# Shaping a minibinder for a GCN5 acetyltransferase

Our target was a GCN5 N-acetyltransferase from Bacteroidota. Its binding site combined a patch rich in aromatic side chains, a stretch carrying acidic residues, and a hydrophobic strand and turn. We began with a helical minibinder of 79 residues. Every structure and binding outcome here was predicted, and none was measured.

The target sequence: MITTKRLTLRPIELKDSKDVYSYRSDAETNKYQGWSPKSINEIEEFISKNPKEFNKPTTWFQFVISENDSQTIIGDVGIHFIDKDQCELGITLAKNNHGKGFATESLKGVIDYLFNSLHKHRIITSIDPRNVASIKLVEALGLRKEAHFKKSLFFKGEWVDDIIYATLKKEWK

The starting binder: MAMTREEYERKKAEMLESPEFRAFFEAYGPDGLRAALFFGGREAYRRLTELFLRTFEPEDLDEKARLLDRLIQDLIAEA

Predicted complex (target, then binder):
């Protein structure tokens, strides 16, 4: 469990299925995601497979983001434990929660934890350059652009670009 | 001409038997594949599509999209 001033990030649970489906099934929200859930049951199946062990190499672990005051689920964060030293992150917020600094607060809390508590070496994220909001988010967090791959990914019927942002423990304050 | 169900299953079997897919599966696993695809694992998605393109050799963008979507759904369901 990771806590910030306004937010609590906890392991995703089956009880979250309806809330997660409601924002993940939204067309604008899932525009840059590889899979669009078609039913709450598909979400339940994914949640049931969330790893029992945290921080295990090769696994993906999902948190939900809960607002402390309301206990409302406002989004989720996924952590891919690439290996002992490296992670990949992704975040999704429900669109009515944009513009409040929640994504920045969530990712800062997660990155602080990964570097300071789990002693990770490097954290990355992969972003479609058309996803301006995500680029602004990671740049505001101080992540460094490492690569821009041109038309390298066949995604939802088209060839798209991929941009890699990263930060090292020694760069993170 | 669109790929038949029999041709699709033959190509899927060829891909799943390949050393490259075995390495992918060990690196990302069935749980990892689903989480990555659902929660934003673009690198896992890229590696899977490279294997798909190499094995299936689809002729145009529409065929690529249809066959890849079917393959992803099958892989998720079978894991």
């Amino acid at each position: 469990m990771i806590t910030t001033k306004r937010l609590t990030l906890r392991p995703i649970e089956l009880k979250d299925s309806k809330d997660v489906y409601s924002y993940r099934s939204d067309a604008e929200t899932n525009k840059y995601q590889g899979w669009s859930p078609k039913s709450i049951n598909e979400i339940e199946e994914f949640i049931s497979k969330n790893p029992k062990e945290f921080n295990k190499p090769t696994t993906w672990f999902q948190f939900v983001i809960s607002e402390n005051d309301s206990q409302t689920i406002i989004g989720d964060v996924g952590i891919h434990f690439i290996d002992k030293d490296q992670c990949e992150l992704g975040i999704t917020l429900a669109k009515n929660n944009h513009g409040k600094g929640f994504a920045t607060e969530s990712l800062k809390g997660v990155i602080d934890y990964l570097f300071n508590s789990l002693h990770k070496h490097r954290i990355i994220t992969s972003i479609d350059p058309r996803n301006v909001a995500s680029i602004k988010l990671v740049e505001a967090l101080g992540l460094r652009k490492e690569a821009h791959f041109k038309k390298s990914l066949f995604f939802k019927g088209e060839w798209v670009d991929d941009i890699i942002y990263a930060t090292l423990k020694k760069e993170w304050k | 001409m669109a790929m038949t169900r029999e041709e699709y299953e033959r190509k899927k079997a060829e891909m799943l038997e390949s050393p490259e897919f075995r390495a992918f599966f060990e690196a990302y696993g069935p749980d990892g594949l689903r989480a990555a695809l659902f929660f934003g694992g673009r690198e896992a998605y890229r590696r899977l599509t490279e294997l798909f393109l190499r094995t299936f050799e689809p002729e145009d963008l529409d065929e690529k999209a249809r066959l890849l979507d079917r393959l992803i759904q099958d892989l998720i369901a079978e894991a």

Each round altered the best binder so far, which I'll call the working design.

## Helix 3 and the aromatic patch

Round one combined R34->W, F39->Y and L61->N. Binder R34 had rested against target F46 and the like-charged K49, binder F39 against target R24, Q62 and D76, and binder L61 against target F154. The prediction for this trio versus the working design: equivalent, so we kept the start.

The tryptophan removed the charge conflict and reached target W35, the tyrosine hydrogen-bonded to target Q62, and the asparagine stayed on target F154, although binder L68 left it. New contacts, you'll notice, need not add up to an advantage.

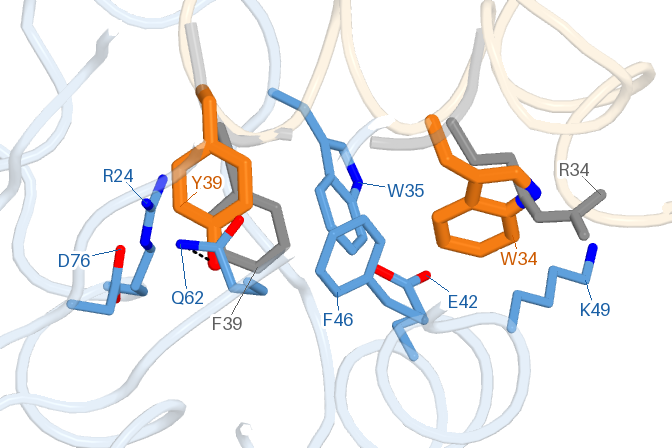
Here are F39->Y and R34->W, old side chains gray and new ones orange, with target residues including R24, W35, F46, K49 and Q62 in blue. The close-ups each come from a single predicted structure, whose polar contacts are dashed; the text counts only contacts that most of the models share.

Round two tried F38->R. The binder's phenylalanine had nestled among target W35, P37, I43 and F46, its backbone hydrogen-bonded to target R24. The change likely made a looser binder, by prediction. Of those partners, arginine kept only W35, which suggests that a flexible, charged chain was a poor substitute for a ring in this greasy pocket.

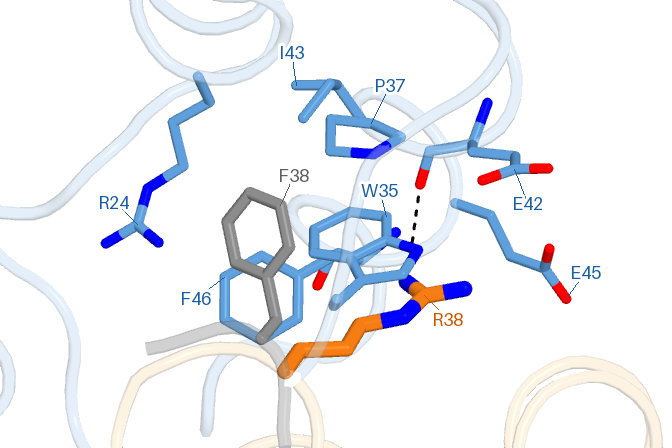
F38->R is shown with target R24, W35, P37, I43 and F46.

Round three took F39->Y alone, at the ring lying against target R24, Q62 and D76. With it applied, predicted binding was maintained, and the working design stayed put. Tyrosine kept those neighbours and added target F46, so the hydroxyl seemed to be tolerated without helping.

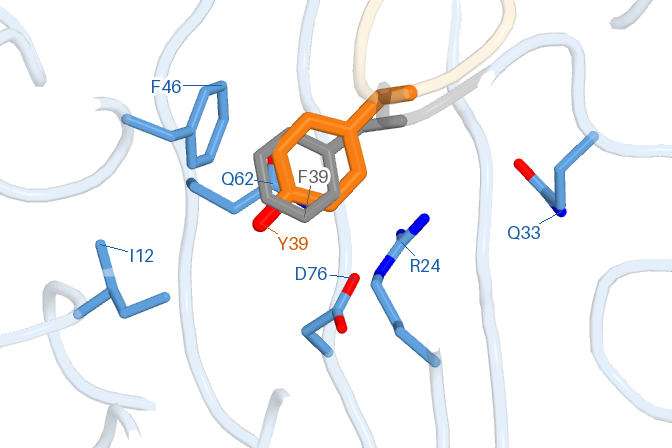
F39->Y appears among target R24, F46, Q62 and D76.

Round four brought Y28->R, F38->Y and R46->M. Binder Y28 had touched target H80, binder F38 had filled the aromatic pocket, and binder R46 had leaned on target L153. Computed binding afterward: sharply reduced. The model could not place the binder reliably, so I have no new contacts to describe and cannot single out a culprit.

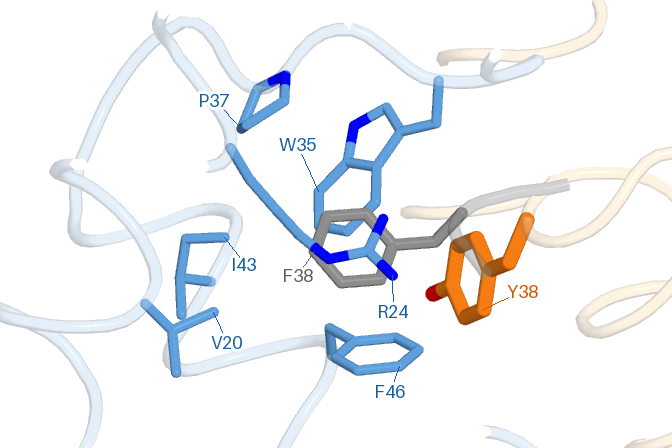
This view shows F38->Y with target W35, P37, I43 and F46.

## The flank of helix 3, and helix 5

Round five made A36->Y, L37->I and K64->H. Binder A36 had grazed target W60, binder L37 had shared a backbone hydrogen bond with target W35, and binder K64 had lain on target F154. Against the working design, the predicted verdict: far weaker. Again, no dependable arrangement emerged. Perhaps tyrosine was too large for the alanine's space, but it was never tried alone.

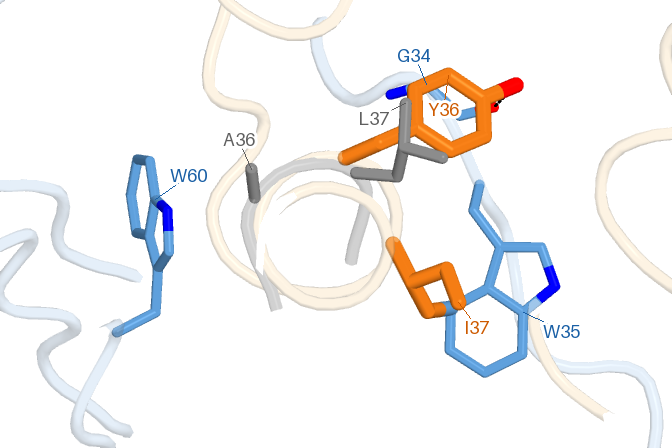
L37->I and A36->Y are drawn beside target G34, W35 and W60.

Round six tested L61->F, where the binder's leucine had touched target F154. The model suggested that this loosened binding. The ring kept that contact and reached target G157 and E158, while binder F39 lost target D76. Extra bulk at the turn may have shifted the binder, though the contacts don't settle it.

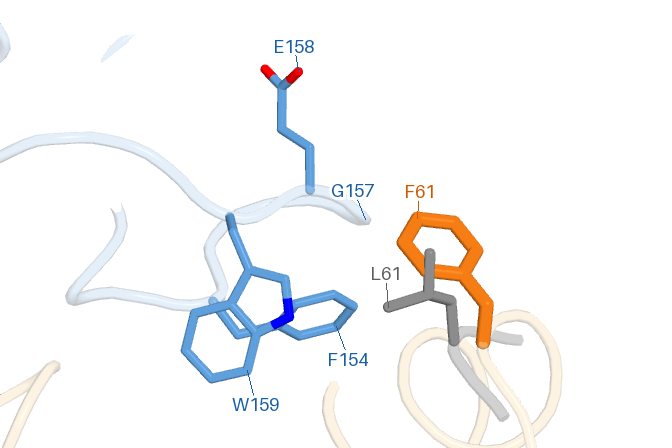
L61->F is shown near target F154, G157, E158 and W159.

Round seven combined A35->I, L37->F and K64->R. The old residues had met target W60, the backbone of target W35, and target F154, respectively. With these changes, binding was expected to fall, and the binder's placement was too uncertain to interpret. Crowding along helix 3 was one possible reason. We were still working from the start.

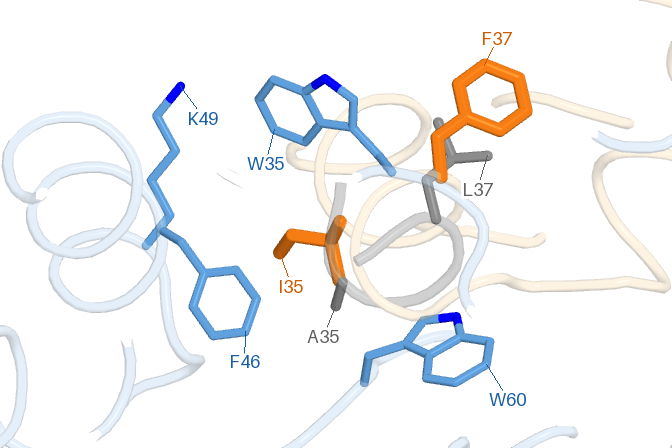
A35->I and L37->F appear with target W35, F46, K49 and W60.

## The acidic stretch and the neighbouring turn

Round eight introduced G41->S, E43->R and L61->N. Binder G41 had only brushed target E88, binder E43 had lacked a steady partner, and binder L61 had sat on target F154. Predicted binding afterward: improved, and all three changes entered the working design.

The serine met target W60 and hydrogen-bonded to target E88. The arginine formed a salt bridge with that same glutamate and lay along target I124 and I164, while the asparagine stayed on target F154. Binder R42 also traded a hydrogen bond to target S126 for a salt bridge with target D128. Replacing a negative charge with a positive one near an acid plausibly helped, but no change was isolated.

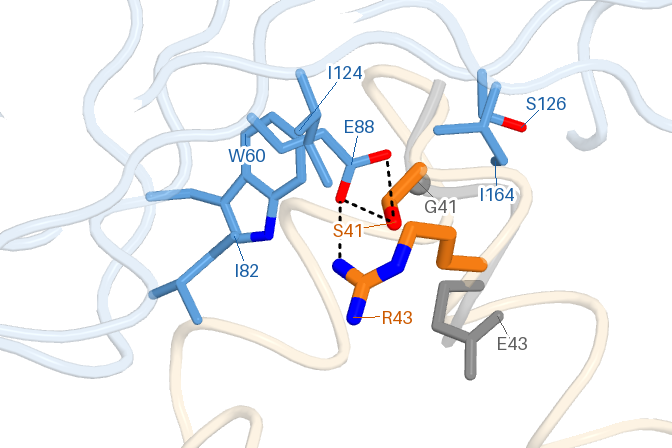
E43->R and G41->S are shown with target W60, E88, I124 and I164.

Round nine tried K64->R alone, at the lysine resting on target F154. In the model, this left the binder neither tighter nor looser, so lysine stayed. Arginine additionally reached target W159, but either long, positive side chain apparently served.

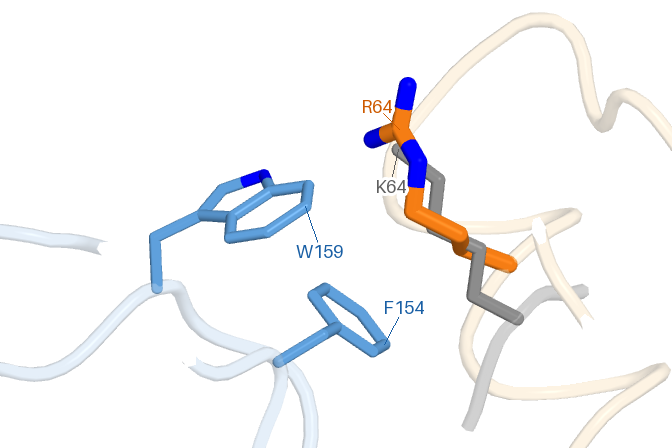
K64->R is drawn with target F154 and W159.

## Back to the central contacts

Round ten made R34->W, A35->F and K64->F, at positions that had touched target F46, W60 and F154, respectively. With these rings installed, modelled binding was reduced. They reached further residues, including target W35, H80 and W159, but binder A36 and S41 lost target W60, and binder R46 lost target L153. The bulk may have displaced a close fit.

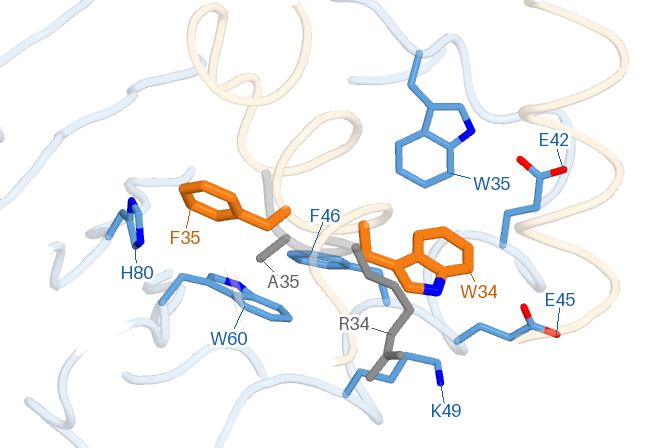
R34->W and A35->F appear among target W35, F46, K49, W60 and H80.

Round eleven combined F38->A, S41->N and R43->S. Binder F38 had occupied the aromatic pocket, while binder S41 and R43 had both engaged target E88. Computed binding after these changes: reduced.

Asparagine preserved the contacts of the serine it replaced. Alanine, however, lost target R24 and I43, and the new serine at binder position 43 scarcely reached target E88. An underfilled pocket, a missing salt bridge, or both could explain the result.

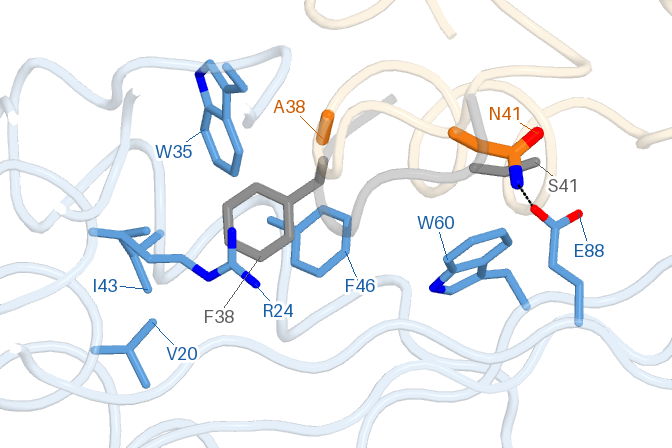
F38->A and S41->N are shown with target W35, I43, F46, W60 and E88.

Round twelve brought F39->L, T49->S and A65->L. Binder F39 had contacted target Q62, binder T49 had skimmed target L153 and F154, and binder A65 had met target F154. The prediction pointed to a looser binder, so we kept the round-eight design.

Binder L39 now touched target F46 and W60 instead of Q62, binder S49 remained marginal, and binder L65 shifted to target G157. Losing the ring or enlarging the alanine might have disturbed the fit.

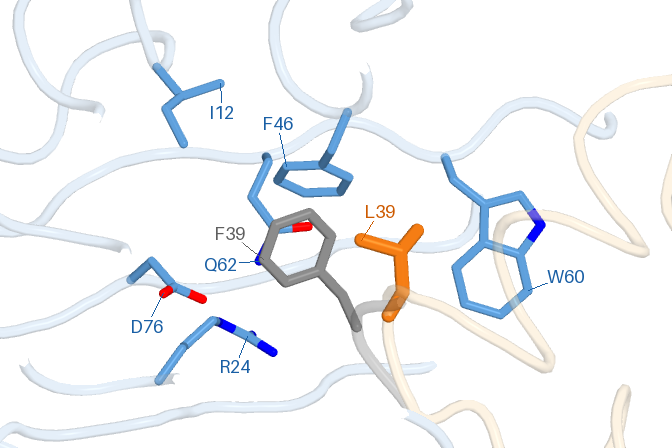
F39->L is drawn among target R24, F46, W60 and Q62.

## Helices 2 and 4 and the supporting scaffold

Round thirteen made M15->L, E26->A and R70->L. Binder E26 had made glancing contact with target T58, and the other two had no consistent target partner. With these applied, predicted binding was enhanced, and we carried all three forward.

The new side chains added no contacts themselves. Elsewhere, binder F38 gained target P37 and E42, and the backbone hydrogen bond to target R24 passed from binder F38 to F39. I'd infer an indirect effect on how the helices sat, without crediting any one change.

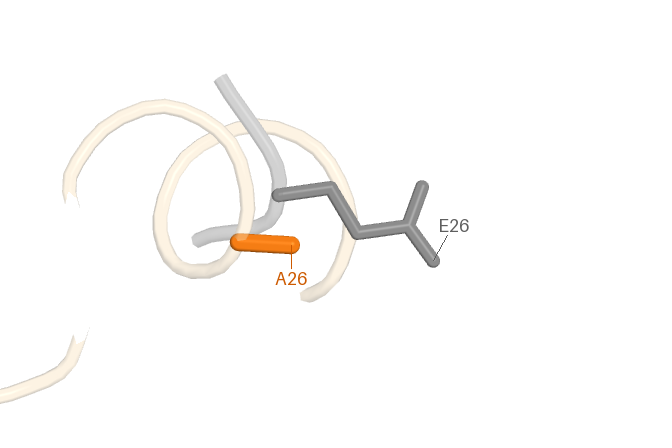
E26->A is shown with no target residue near enough to draw.

Round fourteen tested Y45->M. The binder's tyrosine had lain against target G34, L153 and F155. Modelled binding afterward: greatly reduced, so tyrosine stayed.

Methionine only skimmed target L153 and F154. Farther away, binder F38 lost target P37, and the hydrogen bonds from binder F39 and S41 to target R24 and E88 disappeared. The broad, rigid ring probably braced the interface in a way a flexible chain could not.

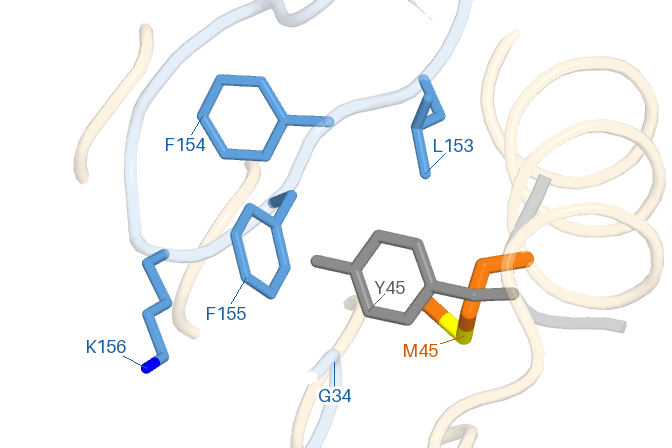
Y45->M appears with target G34, L153, F154 and F155.

Round fifteen tried F24->L, at a binder position with no lasting target contact. The prediction versus the working design: stronger, and the change was kept. Leucine had no steady target partner either, but binder Y28 gained target W60, and binder G29 formed a backbone hydrogen bond with target T58. The smaller side chain may have let helix 2 and its adjoining loop settle closer.

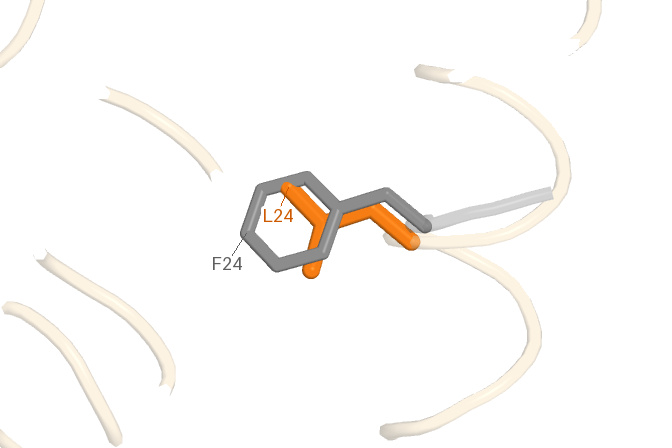
F24->L is shown without target residues, as none lay close enough.

## What this target wants at its interface

The round-fifteen design was the best overall, predicted to bind far better than the start, with a confidently modelled interface. It carried M15->L, F24->L, E26->A, G41->S, E43->R, L61->N and R70->L.

Its sequence: MAMTREEYERKKAELLESPEFRALFAAYGPDGLRAALFFGSRRAYRRLTELFLRTFEPEDNDEKARLLDLLIQDLIAEA

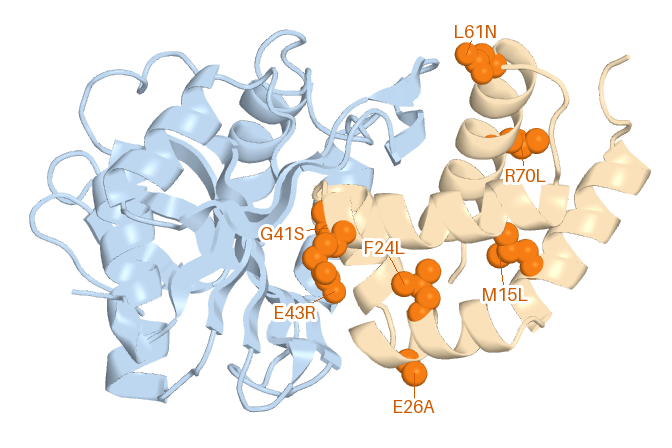
The whole final complex has the target in pale blue and the binder in pale orange, with side chains that differ from the start as orange spheres.

So what did the predictions favor? First came aromatic anchors: binder F38 in the pocket around target W35 and F46, and binder Y45 across target L153 and F155. Single changes supported both. Binder position 39 accepted either phenylalanine or tyrosine.

At the acidic stretch, the favored designs offered hydrogen bonds and positive charge, with binder S41 and R43 facing target E88, and binder R42, never varied, facing target D128 and D162. Beside target F154, lysine or arginine served at binder position 64, while position 61 was better without phenylalanine.

The predictions disfavored replacing the anchor rings with flexible chains. They also leaned toward keeping binder A35 and A36 small against target W60, although that evidence came only from combined changes. Finally, they favored leucine over phenylalanine at binder position 24, a reminder to look at the residues behind an interface as well as those on it.